# Nanobody design against a bacterial DUF5666 domain-containing protein

Target sequence: MSITLRGKIERKSLGMGAWALVTEEGKTYELKDPPSQLKKDQAKVQVTGNVRDDVMTIAMIGPVLEVTSFEVLD

Starting nanobody (VHH): QVQLVESGGGLVQAGGSLRLSCTASGYSLSKSVNAWYRQAPGKERELVAAITPKGTTEYADSVKGRFTISRDNTKNTVSLQMDSLKPEDTAVYYCNAKGVDYRKVAVIDFWGQGTQVTVSS

Predicted complex (target, then binder):
Amino acid sequence: MSITLRGKIERKSLGMGAWALVTEEGKTYELKDPPSQLKKDQAKVQVTGNVRDDVMTIAMIGPVLEVTSFEVLD
Amino acid sequence: QVQLVESGGGLVQAGGSLRLSCTASGYSLSKSVNAWYRQAPGKERELVAAITPKGTTEYADSVKGRFTISRDNTKNTVSLQMDSLKPEDTAVYYCNAKGVDYRKVAVIDFWGQGTQVTVSS
């Protein structure tokens, strides 16, 4: 199911490191193989993607989101 | 309510072997990512090995070829076989289980209390 979320990118250093989207509602998603443009800690973004409940990563910082499109907001 | 209990730690000479076990109660390990972490004095806790619900494993580079993680779903137990032990493997080893609550958008995270492994030269 595709969803659109607005929030902030955070680099997480737990385990082997991961990129996260922390939404305006305070929820955290782990980004699956995010585009290089989203690999900017603290970037404000709007992201559309699919929640992948069939993927569990070693980092386990939240539900996995596969990004399909995005917009950097600042 | 949820408990992870480690066993199998102890003192061993370099080159020796130990098998750590972690048994869960109140939670099914088959639905989680199960891991072993370790922490030596003065160092940060580091991932040693992990196994996913589908059985995919990962290892820290420092233990590849020497350590093997496995899970027995019928006994709700995750184990770490440690062979060719080195003094640098000395640490407290912690069992960990992580899952996801997709409704709450949250990680379910459980830790054991740890078991000491000491490798003498």

The site comprises target strand residues K27, T28, Y29 and V51, and loop residues M16, R52 to D54, M56 to I58 and M60 to P63. Numbering is sequential along each chain, with no antibody scheme applied. All structures are models, and the effects on binding are estimates that no experiment has tested. Each variant is made from and compared with the current lead, initially the starting nanobody.

## 1. Variant V100I

Binder V100 lies in CDR3, and its contacts are unknown because the starting nanobody cannot be placed reliably. The predicted effect is positive, making this the current lead. I100 rests against target M60, G62 and P63, where its extra carbon probably helps cover a nonpolar patch.

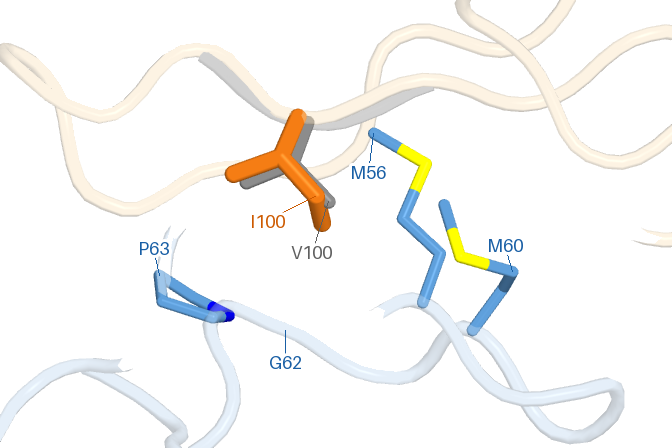
V100I near target M56, M60, G62 and P63, with the old side chain gray, the new one orange and target residues blue. Throughout, dashed lines are the polar contacts of just the one model drawn; the discussion ignores those that don't recur across predictions.

## 2. Variant G99D, V105T

In CDR3, G99 grazes target M56 and M60, while V105 lies against target K27, Y29 and P63. The pair has a negative predicted effect and leaves the pose uncertain. A charge beside methionines or a hydroxyl in a nonpolar contact could each be responsible.

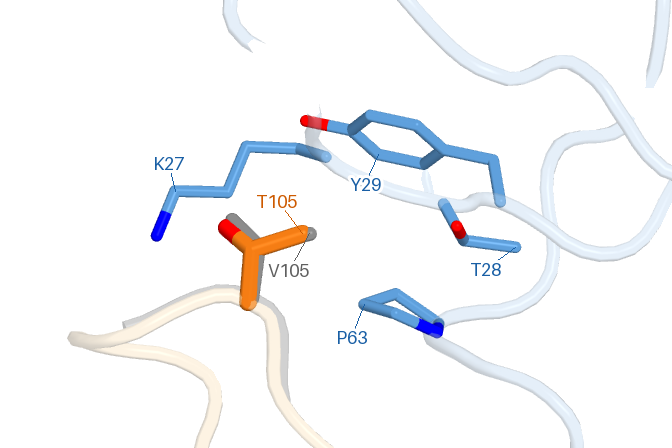
V105T with target K27, T28, Y29 and P63.

## 3. Variant K31R, I100V, Y102F

K31 in CDR1 brushes target M56. In CDR3, I100 covers target M60, G62 and P63, and Y102 meets target V51, D53 and P63. The predicted effect is strongly negative, with no dependable pose. Undoing the gain at binder position 100 probably contributes, though the other mutations may too.

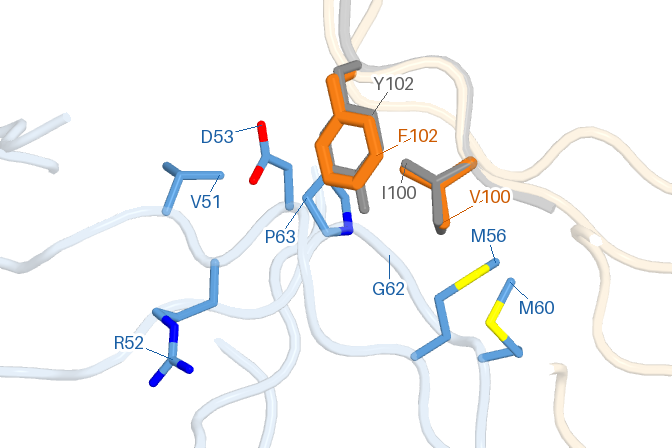
Y102F and I100V near target V51, D53, M60 and P63.

## 4. Variant P53V, K104W

P53 in CDR2 sits against target M56, and K104 in CDR3 forms a backbone hydrogen bond with target K27. Together the mutations have a large negative predicted effect. The nanobody finds no settled position, perhaps because losing proline loosens CDR2 or because tryptophan is hard to accommodate.

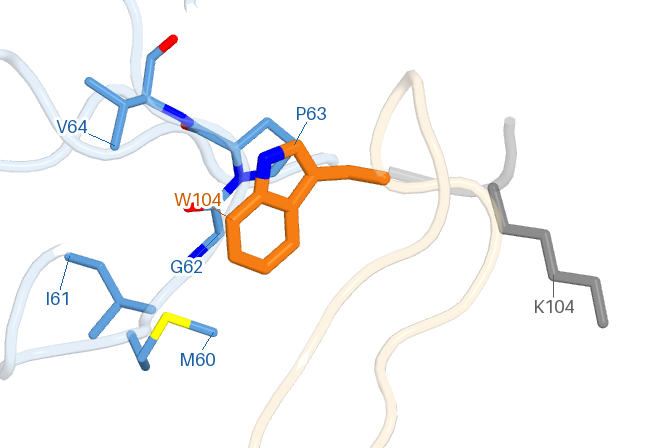
K104W, laid onto the current lead's pose, near target M60 to V64.

## 5. Variant Y102F

This mutation removes only the hydroxyl from binder Y102, which contacts target V51, D53 and P63. Its predicted effect is negative. F102 keeps the same partners, so the contacts do not explain the decline.

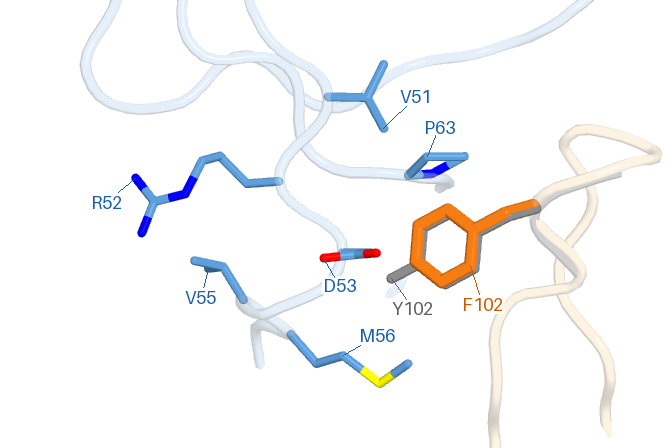
Y102F with target V51, D53, M56 and P63.

## 6. Variant T52R

T52 in CDR2 leans on target I58. For arginine here, the predicted effect is negative. R52 gains a hydrogen bond to the backbone of target M56 but gives up the I58 contact, suggesting that a compact side chain's fit is worth more than the new bond.

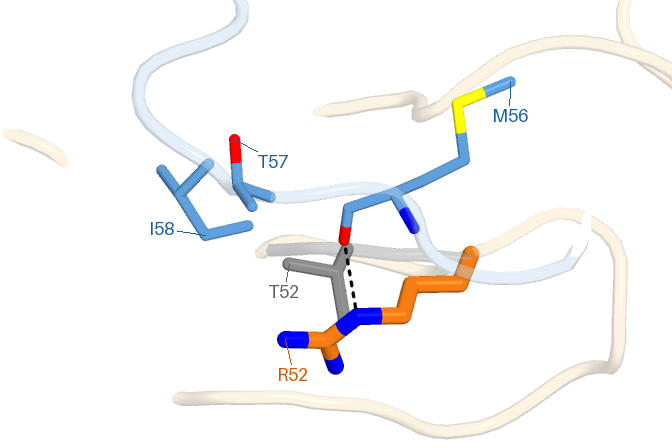
T52R beside target M56, T57 and I58.

## 7. Variant K31R, V33Y, Y102A

In CDR1, K31 skims target M56 and V33 nestles against target M56 and M60. Binder Y102 contacts target V51, D53 and P63. The predicted effect is sharply negative, and the pose becomes unreliable. Tyrosine may crowd the methionines while alanine removes a broad contact surface.

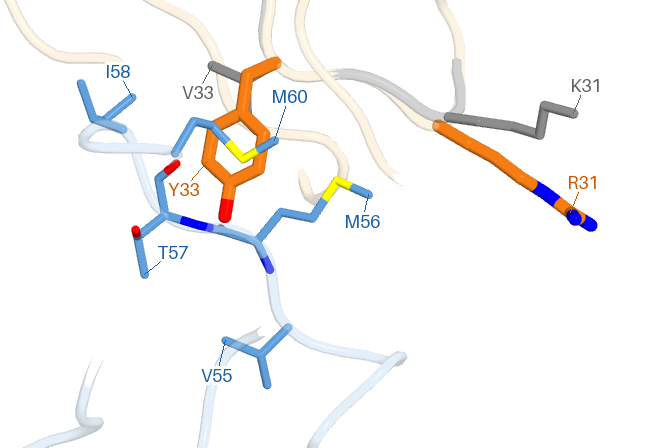
V33Y and K31R, laid onto the current lead's pose, near target M56, T57 and M60.

## 8. Variant V33A, T56Y, E58D

Binder V33 touches target M56 and M60. In CDR2, T56 has no consistent partner and E58 lies against target I58. This combination has a strongly negative predicted effect and yields no trustworthy pose. Shortening two contacting side chains could weaken the fit, although the added tyrosine cannot be excluded.

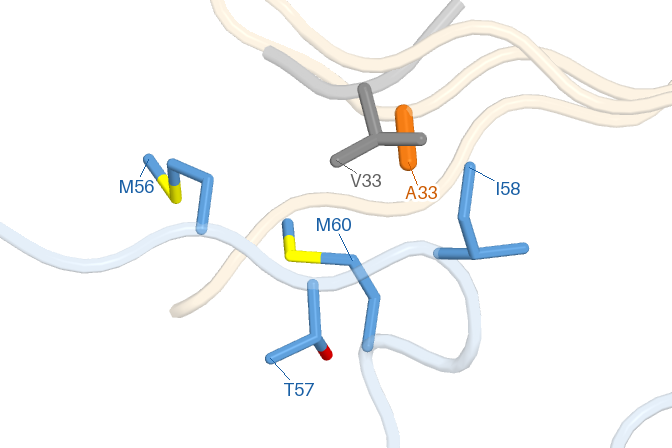
V33A with target M56, T57, I58 and M60.

## 9. Variant K31L, V33Y

Both mutations fall in CDR1, where K31 lightly touches target M56 and V33 contacts target M56 and M60. The predicted effect is large and negative, leaving the placement unresolved. V33Y is shared with variant 7, which hints at too little room for a ring, but binder K31 changes in both as well.

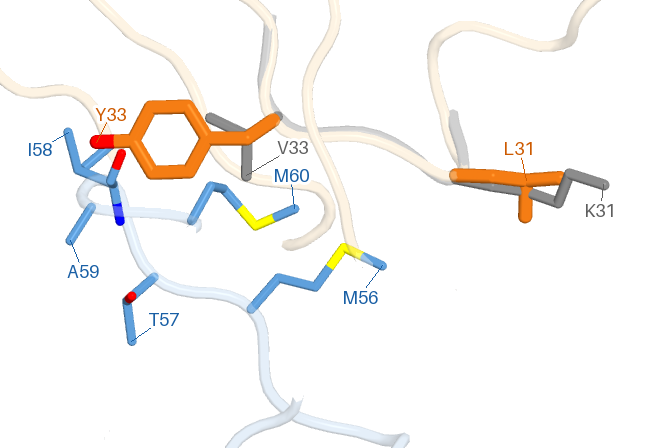
V33Y and K31L, laid onto the current lead's pose, near target M56 to M60.

## 10. Variant S32G, G99T, I100A

S32 in CDR1 grazes target M56. In CDR3, G99 brushes target M56 and M60, and I100 rests on target M60, G62 and P63. Here the predicted effect is heavily negative, with no clear pose. I100A is a plausible cause, since even valine appears too small there, but it is not tested alone.

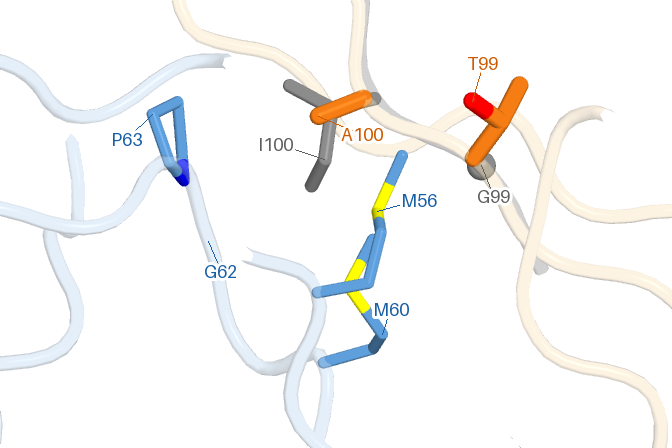
I100A and G99T near target M56, M60, G62 and P63.

## 11. Variant E58H, G99T

Binder E58 contacts target I58, and binder G99 has only glancing contact with target M56 and M60. The predicted effect is positive, and both mutations enter the current lead. H58 keeps target I58 and also reaches target M16, while T99 still just brushes the methionines. A largely uncharged ring may suit this nonpolar spot better than a carboxylate, though the gain belongs to the pair.

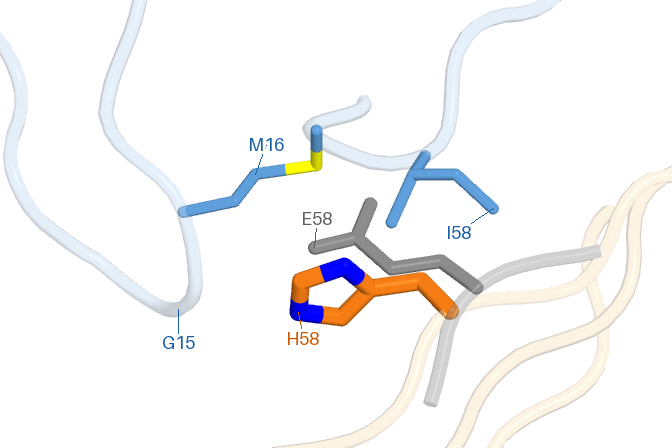
E58H with target G15, M16 and I58.

## 12. Variant V33T, Y102F, K104R

Binder V33 sits against target M56 and M60, and Y102 against target V51, D53 and P63. Binder K104 has a backbone hydrogen bond with target K27. The three mutations have a positive predicted effect and are all carried forward.

T33 keeps target M60 and forms a hydrogen bond to the backbone of target T57. F102 adds target M56 to its partners, and R104 preserves the K27 bond. Elsewhere, binder T52 gains target T57 and binder I100 gains target M56. Threonine's valine-like shape plus a hydroxyl is an appealing explanation, especially as Y102F alone was unfavorable, but no variant isolates it.

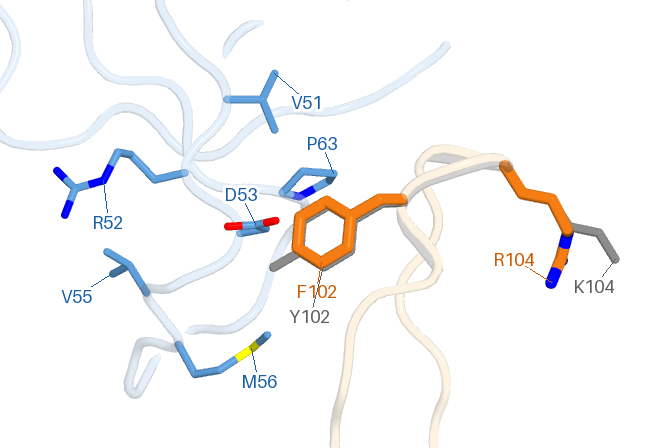
Y102F and K104R, shown with target V51, D53, M56 and P63.

## 13. Variant T57I, V105L

Binder T57 in CDR2 skims target I58, while binder V105 contacts target K27, Y29 and P63. The predicted effect is strongly negative. Binder I57 still skims I58, but L105 retains only P63. Binder F102 loses target V51 and P63, and binder V107 picks up target G62. The longer leucine may be shifting CDR3 out of place.

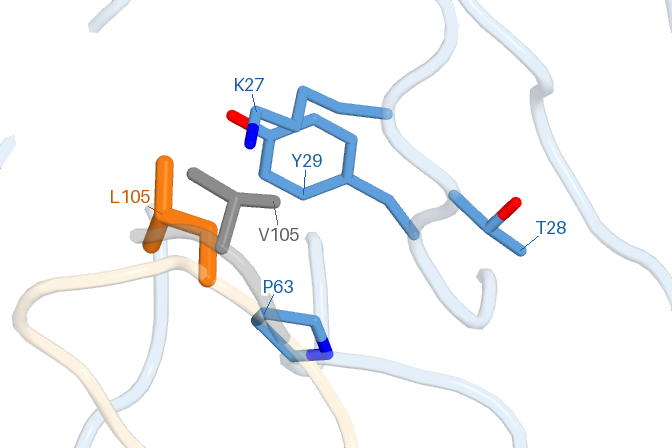
V105L with target K27, T28, Y29 and P63.

## 14. Variant T33S, T56R

Binder T33 bonds to the backbone of target T57 and contacts target M60, and binder T56 now grazes target I58. A negative effect is predicted. S33 keeps both interactions, and R56 only brushes target T57 and I58. The contacts offer no clear cause, though threonine's methyl group may improve the fit at binder position 33.

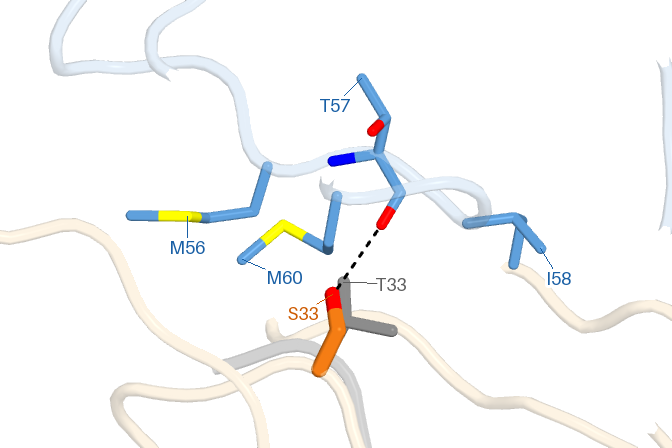
T33S beside target M56, T57, I58 and M60.

## 15. Variant S32G

In the current lead, S32 of CDR1 has no lasting contact with the target. The predicted effect of glycine is positive, so this becomes the current lead. G32 only grazes target M56, and the benefit may come from extra room or backbone freedom. With S32G and G99T both now retained, I100A looks more likely to explain variant 10.

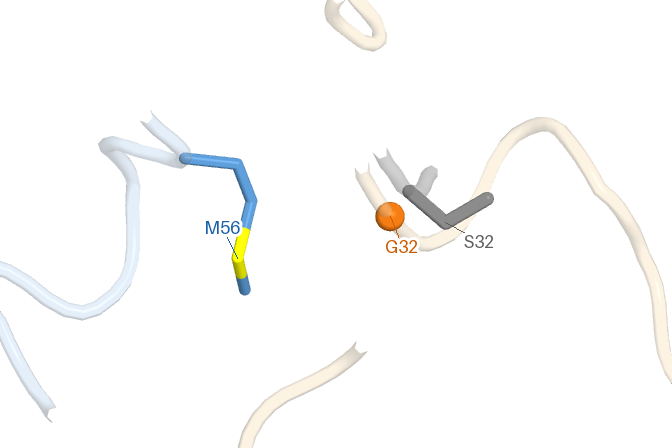
S32G next to target M56.

## 16. Variant G32L

Leucine replaces binder G32, which lightly touches target M56. The predicted effect is severely negative, and the pose is no longer well defined. Glycine outranks both serine and leucine, consistent with a tight space or a backbone shape that disfavors side chains.

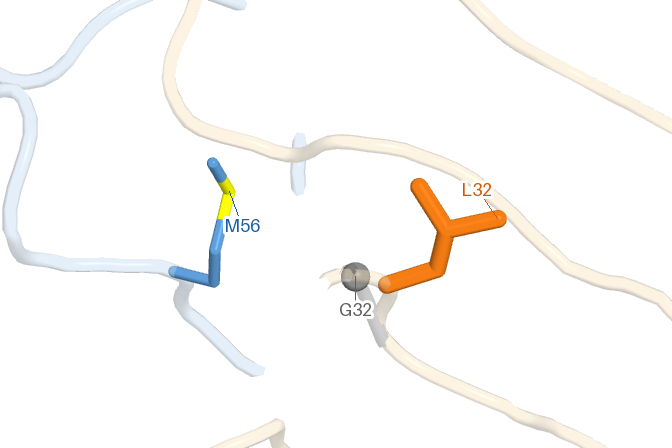
G32L, laid onto the current lead's pose, next to target M56.

## 17. Variant D109E

D109 in CDR3 makes no persistent target contact. The predicted effect is roughly neutral, and the current lead stands. E109 also has no steady partner, so a longer side chain with the same charge probably changes little.

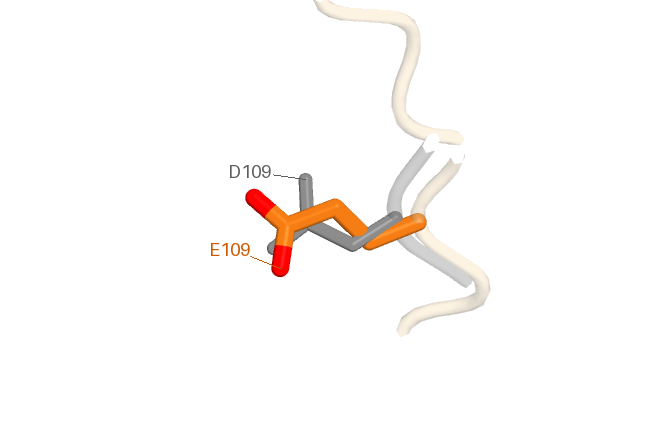
D109E, with no target residue near enough to draw.

## 18. Variant T57I

Binder T57 has a marginal contact with target I58. Essentially no effect is predicted, and the mutation is not kept. Isoleucine makes the same faint contact. This tolerance points to V105L as the main problem in variant 13, although the lead has since gained S32G.

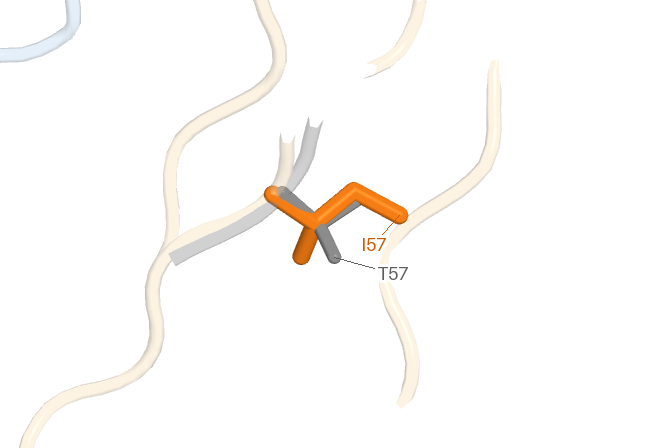
T57I, with no target residue close enough to show.

## 19. Variant F102I

Binder F102 spans target V51, D53, M56 and P63. The predicted effect is negative. I102 keeps V51, D53 and P63 but loses M56, suggesting that a branched aliphatic side chain covers this surface less well than a ring.

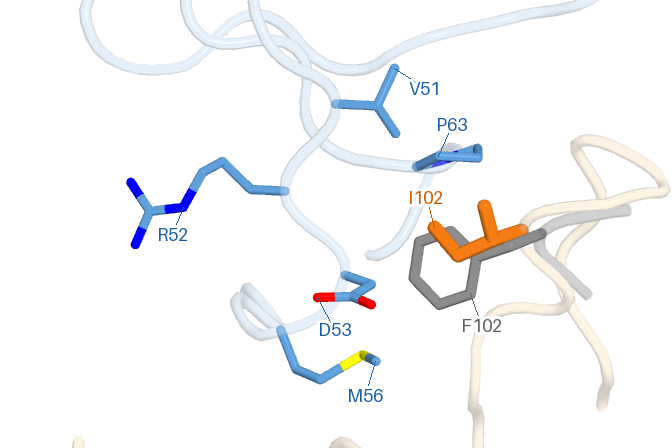
F102I with target V51, D53, M56 and P63.

## The final design and what the target favors

The best design is variant 15: QVQLVESGGGLVQAGGSLRLSCTASGYSLSKGTNAWYRQAPGKERELVAAITPKGTTHYADSVKGRFTISRDNTKNTVSLQMDSLKPEDTAVYYCNAKTIDFRRVAVIDFWGQGTQVTVSS

It carries S32G, V33T, E58H, G99T, V100I, Y102F and K104R. Its predicted binding is far better than that of the start, though the modeled interface is only moderately certain.

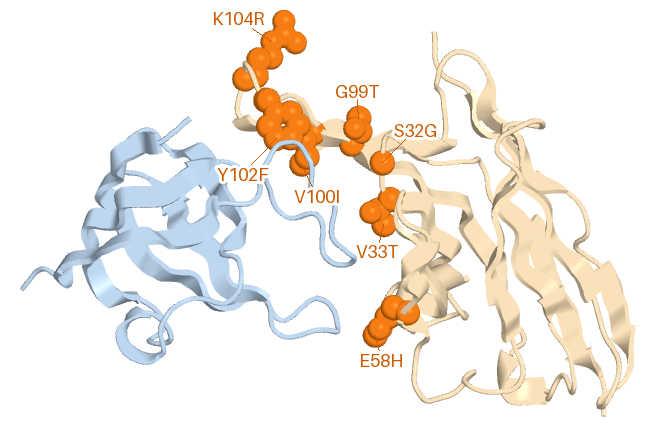
The final complex, with the target pale blue, the binder pale orange and side chains that differ from the start as orange spheres.

The predictions favor close, mostly nonpolar coverage of the target loop from M56 to P63. In CDR3, binder position 100 prefers isoleucine to valine against target M56, M60, G62 and P63. Position 102 suits an aromatic ring, with phenylalanine favorable only in combination, and position 105 suits valine against target K27, Y29 and P63. Binder R104 holds the backbone bond with target K27, while binder K98 and V107 contact target M60 and I61, respectively.

In CDR1, the models favor glycine at 32 and threonine at 33, which is compact and bonds to the backbone of target T57. In CDR2, binder A50, T52 and H58 gather around target I58, with H58 reaching target M16 and binder P53 resting on target M56.

The predictions argue against bulk at binder positions 32 and 52 and against shrinking 100. With less certainty, because the mutations came in groups, they also disfavor a ring at 33 and a longer or polar residue at 105. Binder positions 57 and 109 tolerate the substitutions tried but show no predicted gain.